# Mutational analysis of a minibinder for a PqqD family protein

The target is a PqqD family protein from an unclassified Sphingomonas.

Target sequence: MTITDDMMISQTGNALSTEIDGEAVLIGLETGRYFGLDSIGTEIWRRIEQPCRLDRLCTDLAEAFEGDPAMITAETRAFLALLVERDLARAA

Starting binder sequence: MSVEEKILERIKELAKYREKAEKYIEERGNKILDARASVLQKPPEGEFGSLYEAPGSKKLSEEELEEVLKELEEILEKIEKEEKQ

Predicted starting complex, target first:
Amino acid sequence: MTITDDMMISQTGNALSTEIDGEAVLIGLETGRYFGLDSIGTEIWRRIEQPCRLDRLCTDLAEAFEGDPAMITAETRAFLALLVERDLARAA
Amino acid sequence: MSVEEKILERIKELAKYREKAEKYIEERGNKILDARASVLQKPPEGEFGSLYEAPGSKKLSEEELEEVLKELEEILEKIEKEEKQ
Repeated sequence: MTITDDMMISQTGNALSTEIDGEAVLIGLETGRYFGLDSIGTEIWRRIEQPCRLDRLCTDLAEAFEGDPAMITAETRAFLALLVERDLARAA
Repeated sequence: MSVEEKILERIKELAKYREKAEKYIEERGNKILDARASVLQKPPEGEFGSLYEAPGSKKLSEEELEEVLKELEEILEKIEKEEKQ
């Protein structure tokens, strides 16, 4: 499934979420498997605790972090696709 | 029922208390999360945001799984006692 700019991205609630030293650790409720996020992934995770448009999320991240906005957008999409694949996030 | 299945069952019970469970897991996290997170590998440099999954490359031993189960059961017992008070 391709995530498009007008989709709302949010956490599914299918995991318990904790943080160790600013990095999130997720425990999936369907399988009990653990997932780790780095500091930037954790920031993205926090920003989708409530539904957020993909284009707005990417714009906000490009303003918050140093780097090429196009690269930030592309990598954010790839990261979100991984979260959706594991049923940790939804795009609708 | 395997230890892994018991762990999943306890996690589902803890999810009923969501915020409180997340807090206590975080507080005891080094025992629970480090046992499972010790197999987590950091992503390659240069990526913007990374997700990695354990135990993708290494399984926990039966002994490590039993420790995780015990910690989860202790958290659940603590929460249940607090809910009765």

No binding measurements enter this document; every structure and effect is predicted.

1. Swapping in I11L + E47Y is predicted to make the binder stronger. In the binder's first helix, L11 rests against target I27 as isoleucine did. Loop residue E47 only grazed target E75, whereas Y47 lies against target M71 and E75. Replacing an acid near another acid with an aromatic ring plausibly helps, although neither mutation is tested alone. This variant becomes the working design.

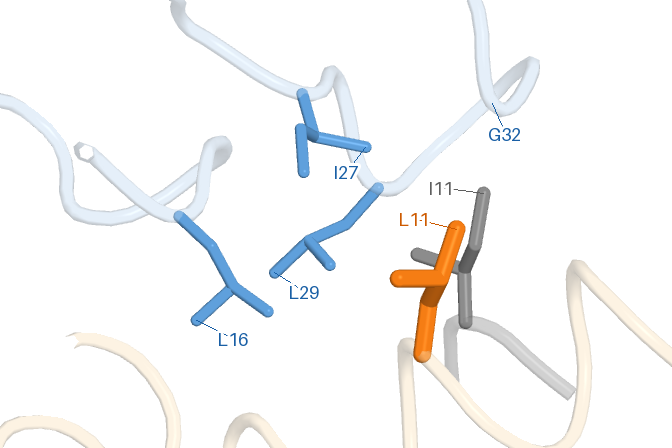
I11L near target L16, I27, L29 and G32, with the old side chain in gray, the new one in orange and target residues in blue. Throughout, dashed lines are the polar contacts of just the one model drawn; the discussion ignores those that don't recur across predictions.

2. E26A + L40D + F48V greatly weakens predicted binding, and the complex cannot be modelled reliably. Previously, the binder's helical E26 and L40 touched target T18 and Y34, respectively, while loop residue F48 sat among target I40, I44, L61, F65, I72 and E75. Valine may underfill that largely hydrophobic pocket, and aspartate is a poor partner for an aromatic ring. The working design is unchanged.

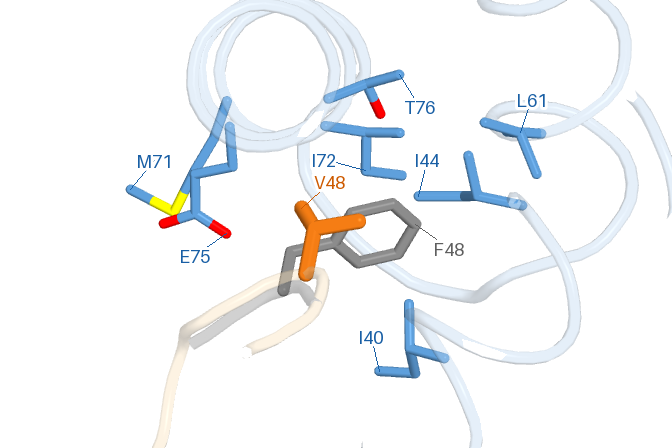
F48V with target I40, I44, L61, I72 and E75.

3. The R36Y + Y52S variant is expected to bind far worse, again without a dependable docked structure. Binder R36, in the third helix, had hydrogen-bonded to the target G32 backbone and touched target Y34. Binder Y52 had paired its strand backbone with target G36 and covered G36 and L37. Serine may support this pairing less well, but the effects cannot be separated. Both mutations are dropped.

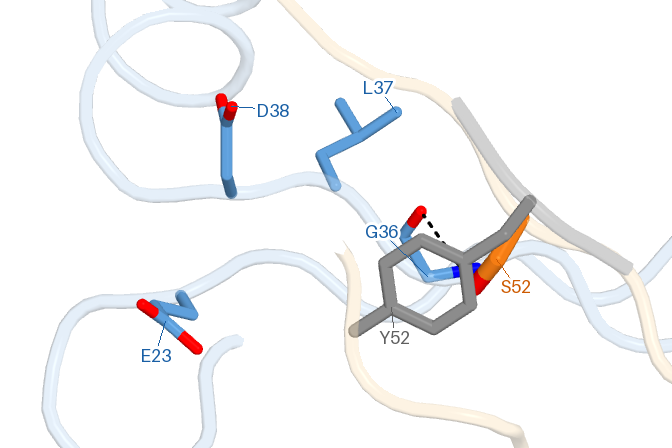
Y52S with target E23, G36, L37 and D38.

4. Calculations indicate that A35V + R36F + E45P favors complex formation. Binder F36 gives up the hydrogen bond to target G32 but stays against target Y34, which neighboring V35 now brushes. Loop position 45 has no persistent contact before or after. Binder E4, L8 and S57 gain contacts, while the salt bridge from binder K42 to target E23 disappears. Nonpolar cover for Y34 and a stiffer loop are possible explanations. All three mutations are carried forward.

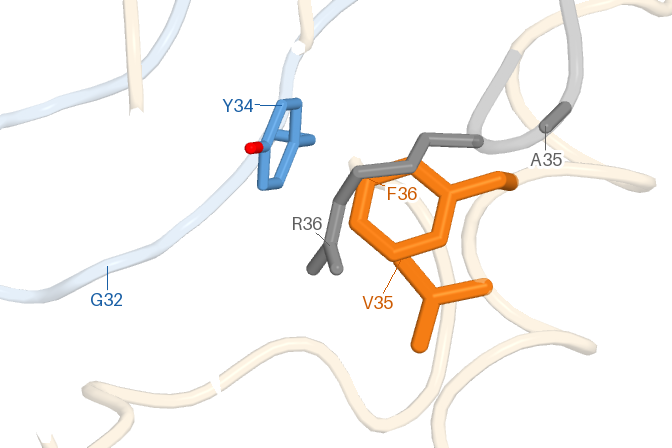
R36F and A35V with target G32 and Y34.

5. Introducing Y52W + E53W into the binder's strand should, by the calculations, leave a much weaker binder. W52 preserves backbone pairing with target G36. W53 lies against target F35 and R86 but cannot reproduce the salt bridges of E53 to target R33 and R86, and binder S50 loses a hydrogen bond to target D38. An acid probably suits this arginine-flanked site better. The variant is discarded.

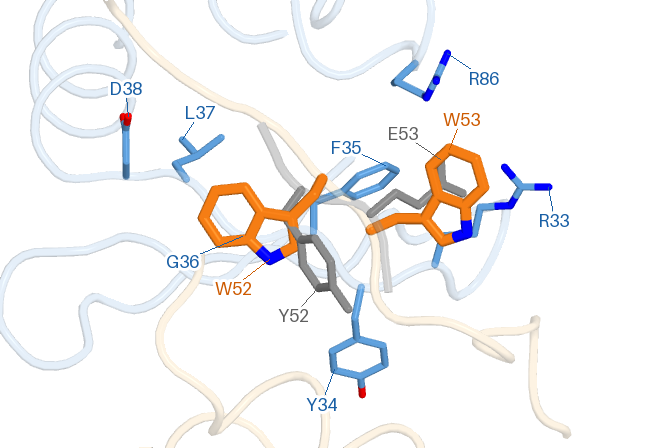
E53W and Y52W with target R33 through D38 and R86.

6. P43I weakens predicted binding. The binder shifts on the target, and this loop position moves from target D38 to L82. The binder's first helix exchanges contacts, losing those of E4 and E5 while L11 and A15 gain others. Removing proline may loosen the loop and permit a less favorable placement. P43 stays for now.

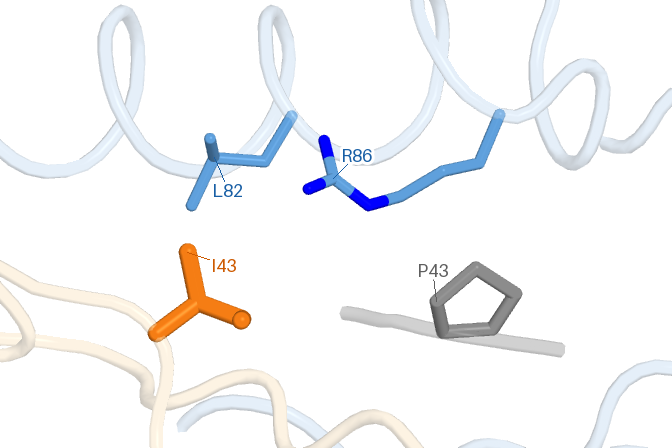
P43I near target L82 and R86, with the old binder superimposed on the new pose.

7. The P43I + L51I variant is expected to bind better. Here binder I43 lies across target E23, G36, L37 and D38, with a backbone hydrogen bond to E23, and binder G46 gains one to target D38. Strand residue I51 keeps target F35 and L37 but trades F79, L83 and R86 for L82. Only L51I distinguishes this variant from variant 6, so it accounts for the difference in the presence of I43, perhaps because β-branching steadies the strand. Both mutations enter the working design.

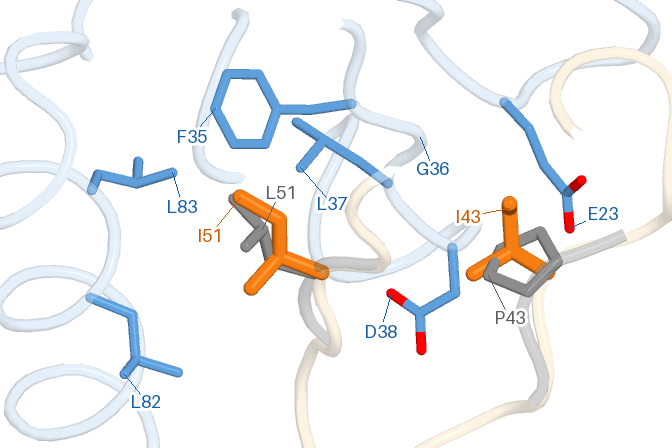
L51I and P43I with target E23, F35 through D38, L82 and L83.

8. In the calculations, K58S + K59N strongly disfavors complex formation. In the loop after the binder's strand, K58 had grazed target T31 and G32, while K59 had hydrogen-bonded to the backbones of target L29 and T31. Neither replacement holds a lasting contact, and the binder shifts, suggesting that this loop helps fix its orientation. The lysines are retained.

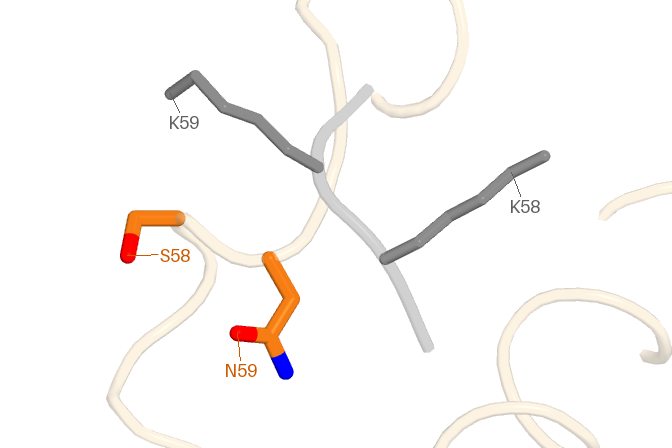
K59N and K58S, with the old binder superimposed on the new pose and no target residue near enough to draw.

9. Swapping in E22I is predicted to yield a stronger binder. Neither side chain at this position in the second helix consistently touches the target. Elsewhere, binder S50 gains contact with target D38, but the backbone hydrogen bonds of binder I43 and G46 are lost. The contacts do not explain the improvement. I22 joins the working design.

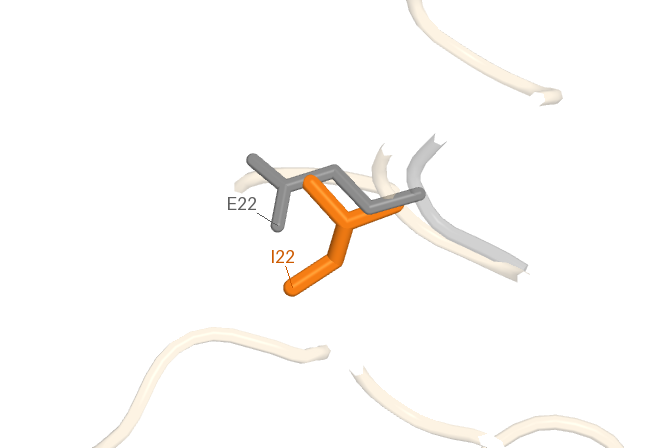
E22I, with no target residue near enough to draw.

10. I7M + Y52W + K58E weakens modelled binding. Binder position 7, in the first helix, still only skims target Y34; W52 keeps its pairing with target G36; and E58 remains marginal to target T31 and G32. Binder S57 loses contact with target Y34, but little else changes and the cause is unclear. None of the mutations is kept.

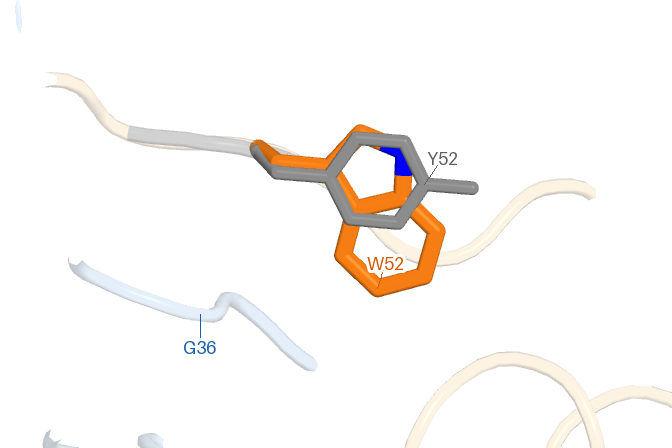
Y52W beside target G36.

11. The K31P + K42P + I43V variant is expected to bind better. Binder position 31, in the third helix, remains away from the target, and loop residue P42 just reaches target E23. V43 keeps isoleucine's contacts with target G36, L37 and D38 and restores the backbone hydrogen bond to E23. Binder G46 again bonds to target D38. A more rigid loop may present its backbone better to these acids. This becomes the working design.

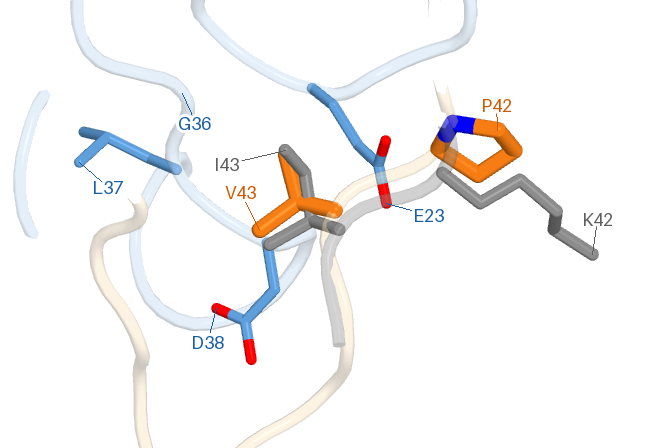
I43V and K42P with target E23, G36, L37 and D38.

12. Calculations indicate that F48M + A54Y + K58A disfavors complex formation. Binder M48 occupies the hydrophobic pocket but no longer reaches target I44. Y54, just past the binder's strand, keeps its backbone pairing with target Y34 and adds packing along Y34, F35 and G36. Binder A58 loses the backbone bond that K58 now makes with target G32. These losses may outweigh the added surface, and the variant is set aside.

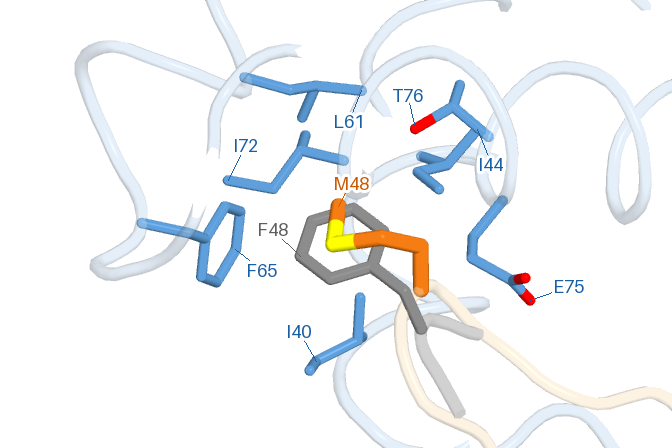
F48M with target I40, I44, L61, F65, I72 and E75.

13. Introducing L11A + V43I + F48V is predicted to leave a weaker binder. Binder position 11 still only grazes target I20, and I43 reproduces the contacts of V43. Binder V48 touches target I72, E75 and T76 but loses I40, I44, L61 and F65. Underfilling of the pocket is the likeliest cause, consistent with variants 2 and 12. The working design stands.

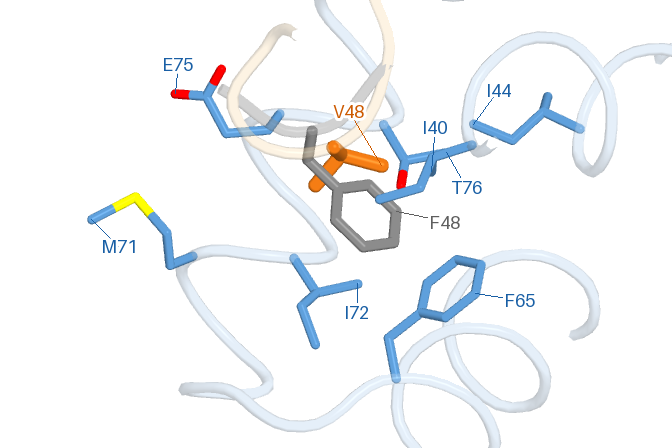
F48V with target I40, I44, F65, I72, E75 and T76.

14. E5M + L8S + P45N sharply weakens predicted binding. In the binder's first helix, M5 keeps the contact with target L16, but S8 touches only target T18 where leucine spanned L16, S17, T18 and I27. Binder N45, like proline, hardly meets target D38. Serine probably leaves a hydrophobic patch on the target's strands uncovered. The mutations are rejected.

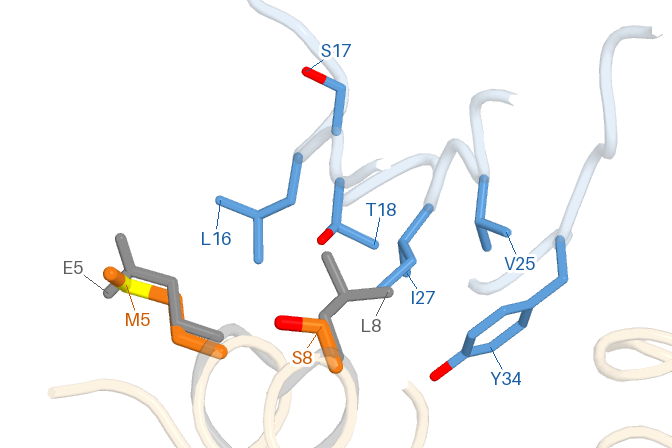
L8S and E5M with target L16, S17, T18, V25 and I27.

15. The F36R + G46S variant is expected to bind far worse. Binder R36 still lies against target Y34, whereas S46 loses the backbone hydrogen bond to target D38. Glycine may permit a loop conformation that serine resists, and arginine may suit Y34 less well than phenylalanine, in line with variant 4. Neither mutation is adopted.

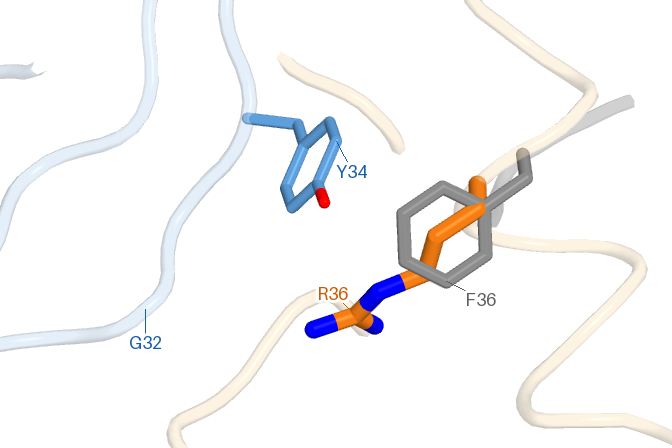
F36R with target G32 and Y34.

16. In the calculations, L8S + I51L strongly disfavors complex formation. Binder S8 again retains only target T18. Binder L51 keeps target F35 and L37 but exchanges L82 for R86. The result agrees with variants 7 and 14, although it does not show how much each mutation costs. L8 and I51 remain.

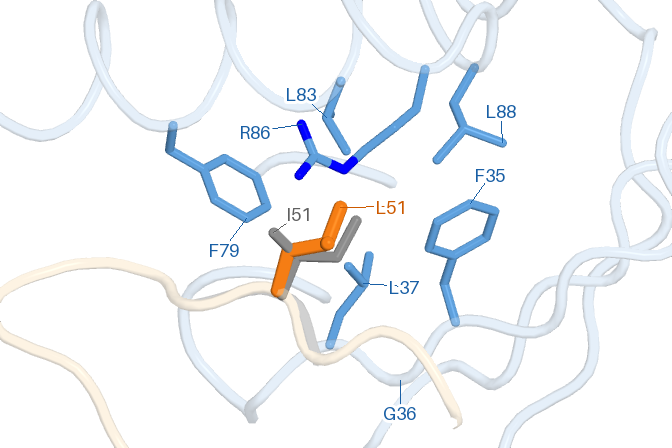
I51L with target F35, L37, F79, L83 and R86.

17. Swapping in L11G + A15I + K58I is predicted to leave a much weaker binder. Binder G11 and I15 preserve the earlier contacts with target I20, while I58 loses the backbone bond to target G32. Glycine may also destabilize the binder's first helix, but the contacts alone scarcely account for so large a decline. The working design is unchanged.

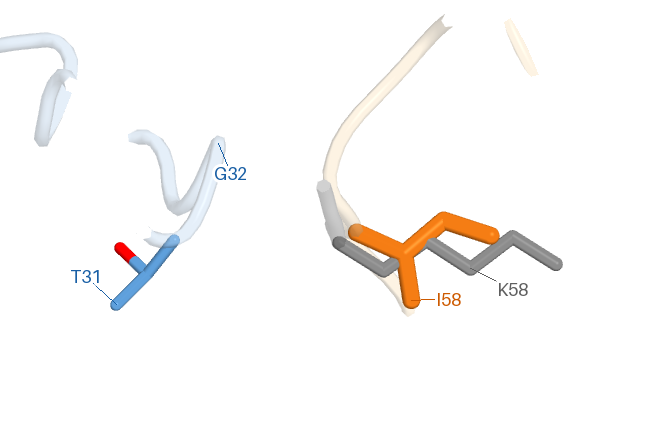
K58I with target T31 and G32.

18. L8V + A15S weakens modelled binding. Binder V8 holds target T18 and I27 but falls short of L16 and S17, while S15 places a polar group against target I20. As with serine at position 8, a shorter side chain seems to cover the patch less well. The variant is not retained.

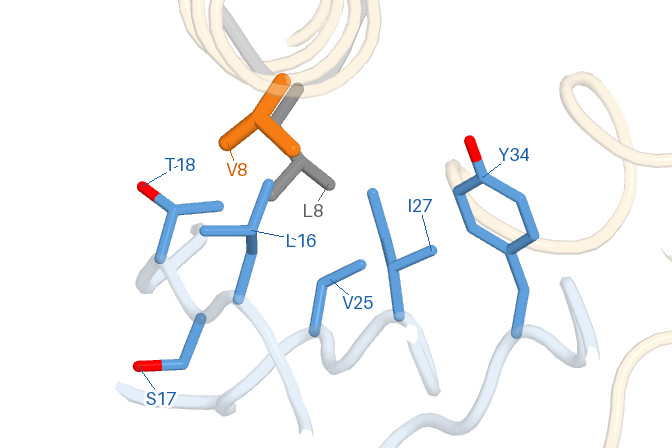
L8V with target L16, S17, T18, V25 and I27.

Variant 11 is the best design overall, with a confidently modelled interface and far better predicted binding than the starting binder. It carries I11L + E22I + K31P + A35V + R36F + K42P + P43V + E45P + E47Y + L51I.

Final binder sequence: MSVEEKILERLKELAKYREKAIKYIEERGNPILDVFASVLQPVPPGYFGSIYEAPGSKKLSEEELEEVLKELEEILEKIEKEEKQ

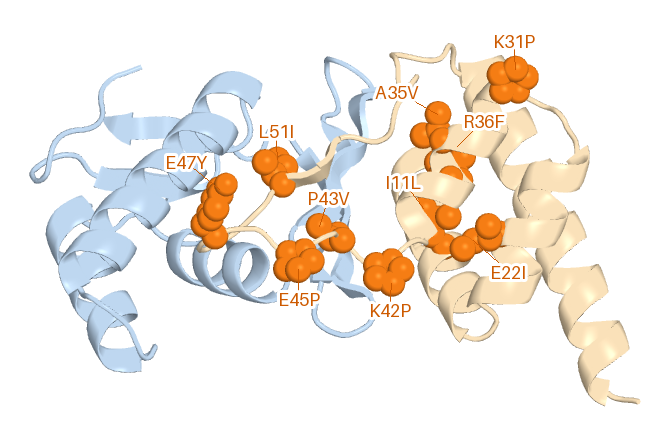
The final complex, with the target in pale blue, the binder in pale orange and side chains that differ from the start as orange spheres.

The predictions favor a binder that pairs its backbone with target Y34, G36 and D38, here through A54, Y52 and S50, and anchors that strand with hydrophobic side chains. Binder position 48 suits a phenylalanine that reaches target I40, I44, L61 and F65. Position 51 suits isoleucine against target F35, L37 and L82, and position 8 suits leucine across target L16, T18 and I27. The favored designs also place phenylalanine at 36 against target Y34, tyrosine at 47 beside target E75, and glutamate at 53 near target R33. A proline-rich loop with V43 and G46 offers backbone hydrogen bonds to target E23 and D38, while K58 and K59 hold the target backbone from L29 to G32.

The predictions argue against smaller side chains at binder positions 8 and 48, loss of the acid at 53, and replacement of G46, Y52, K58 or K59. Most of these preferences are inferred from variants with several mutations, so individual contributions remain uncertain.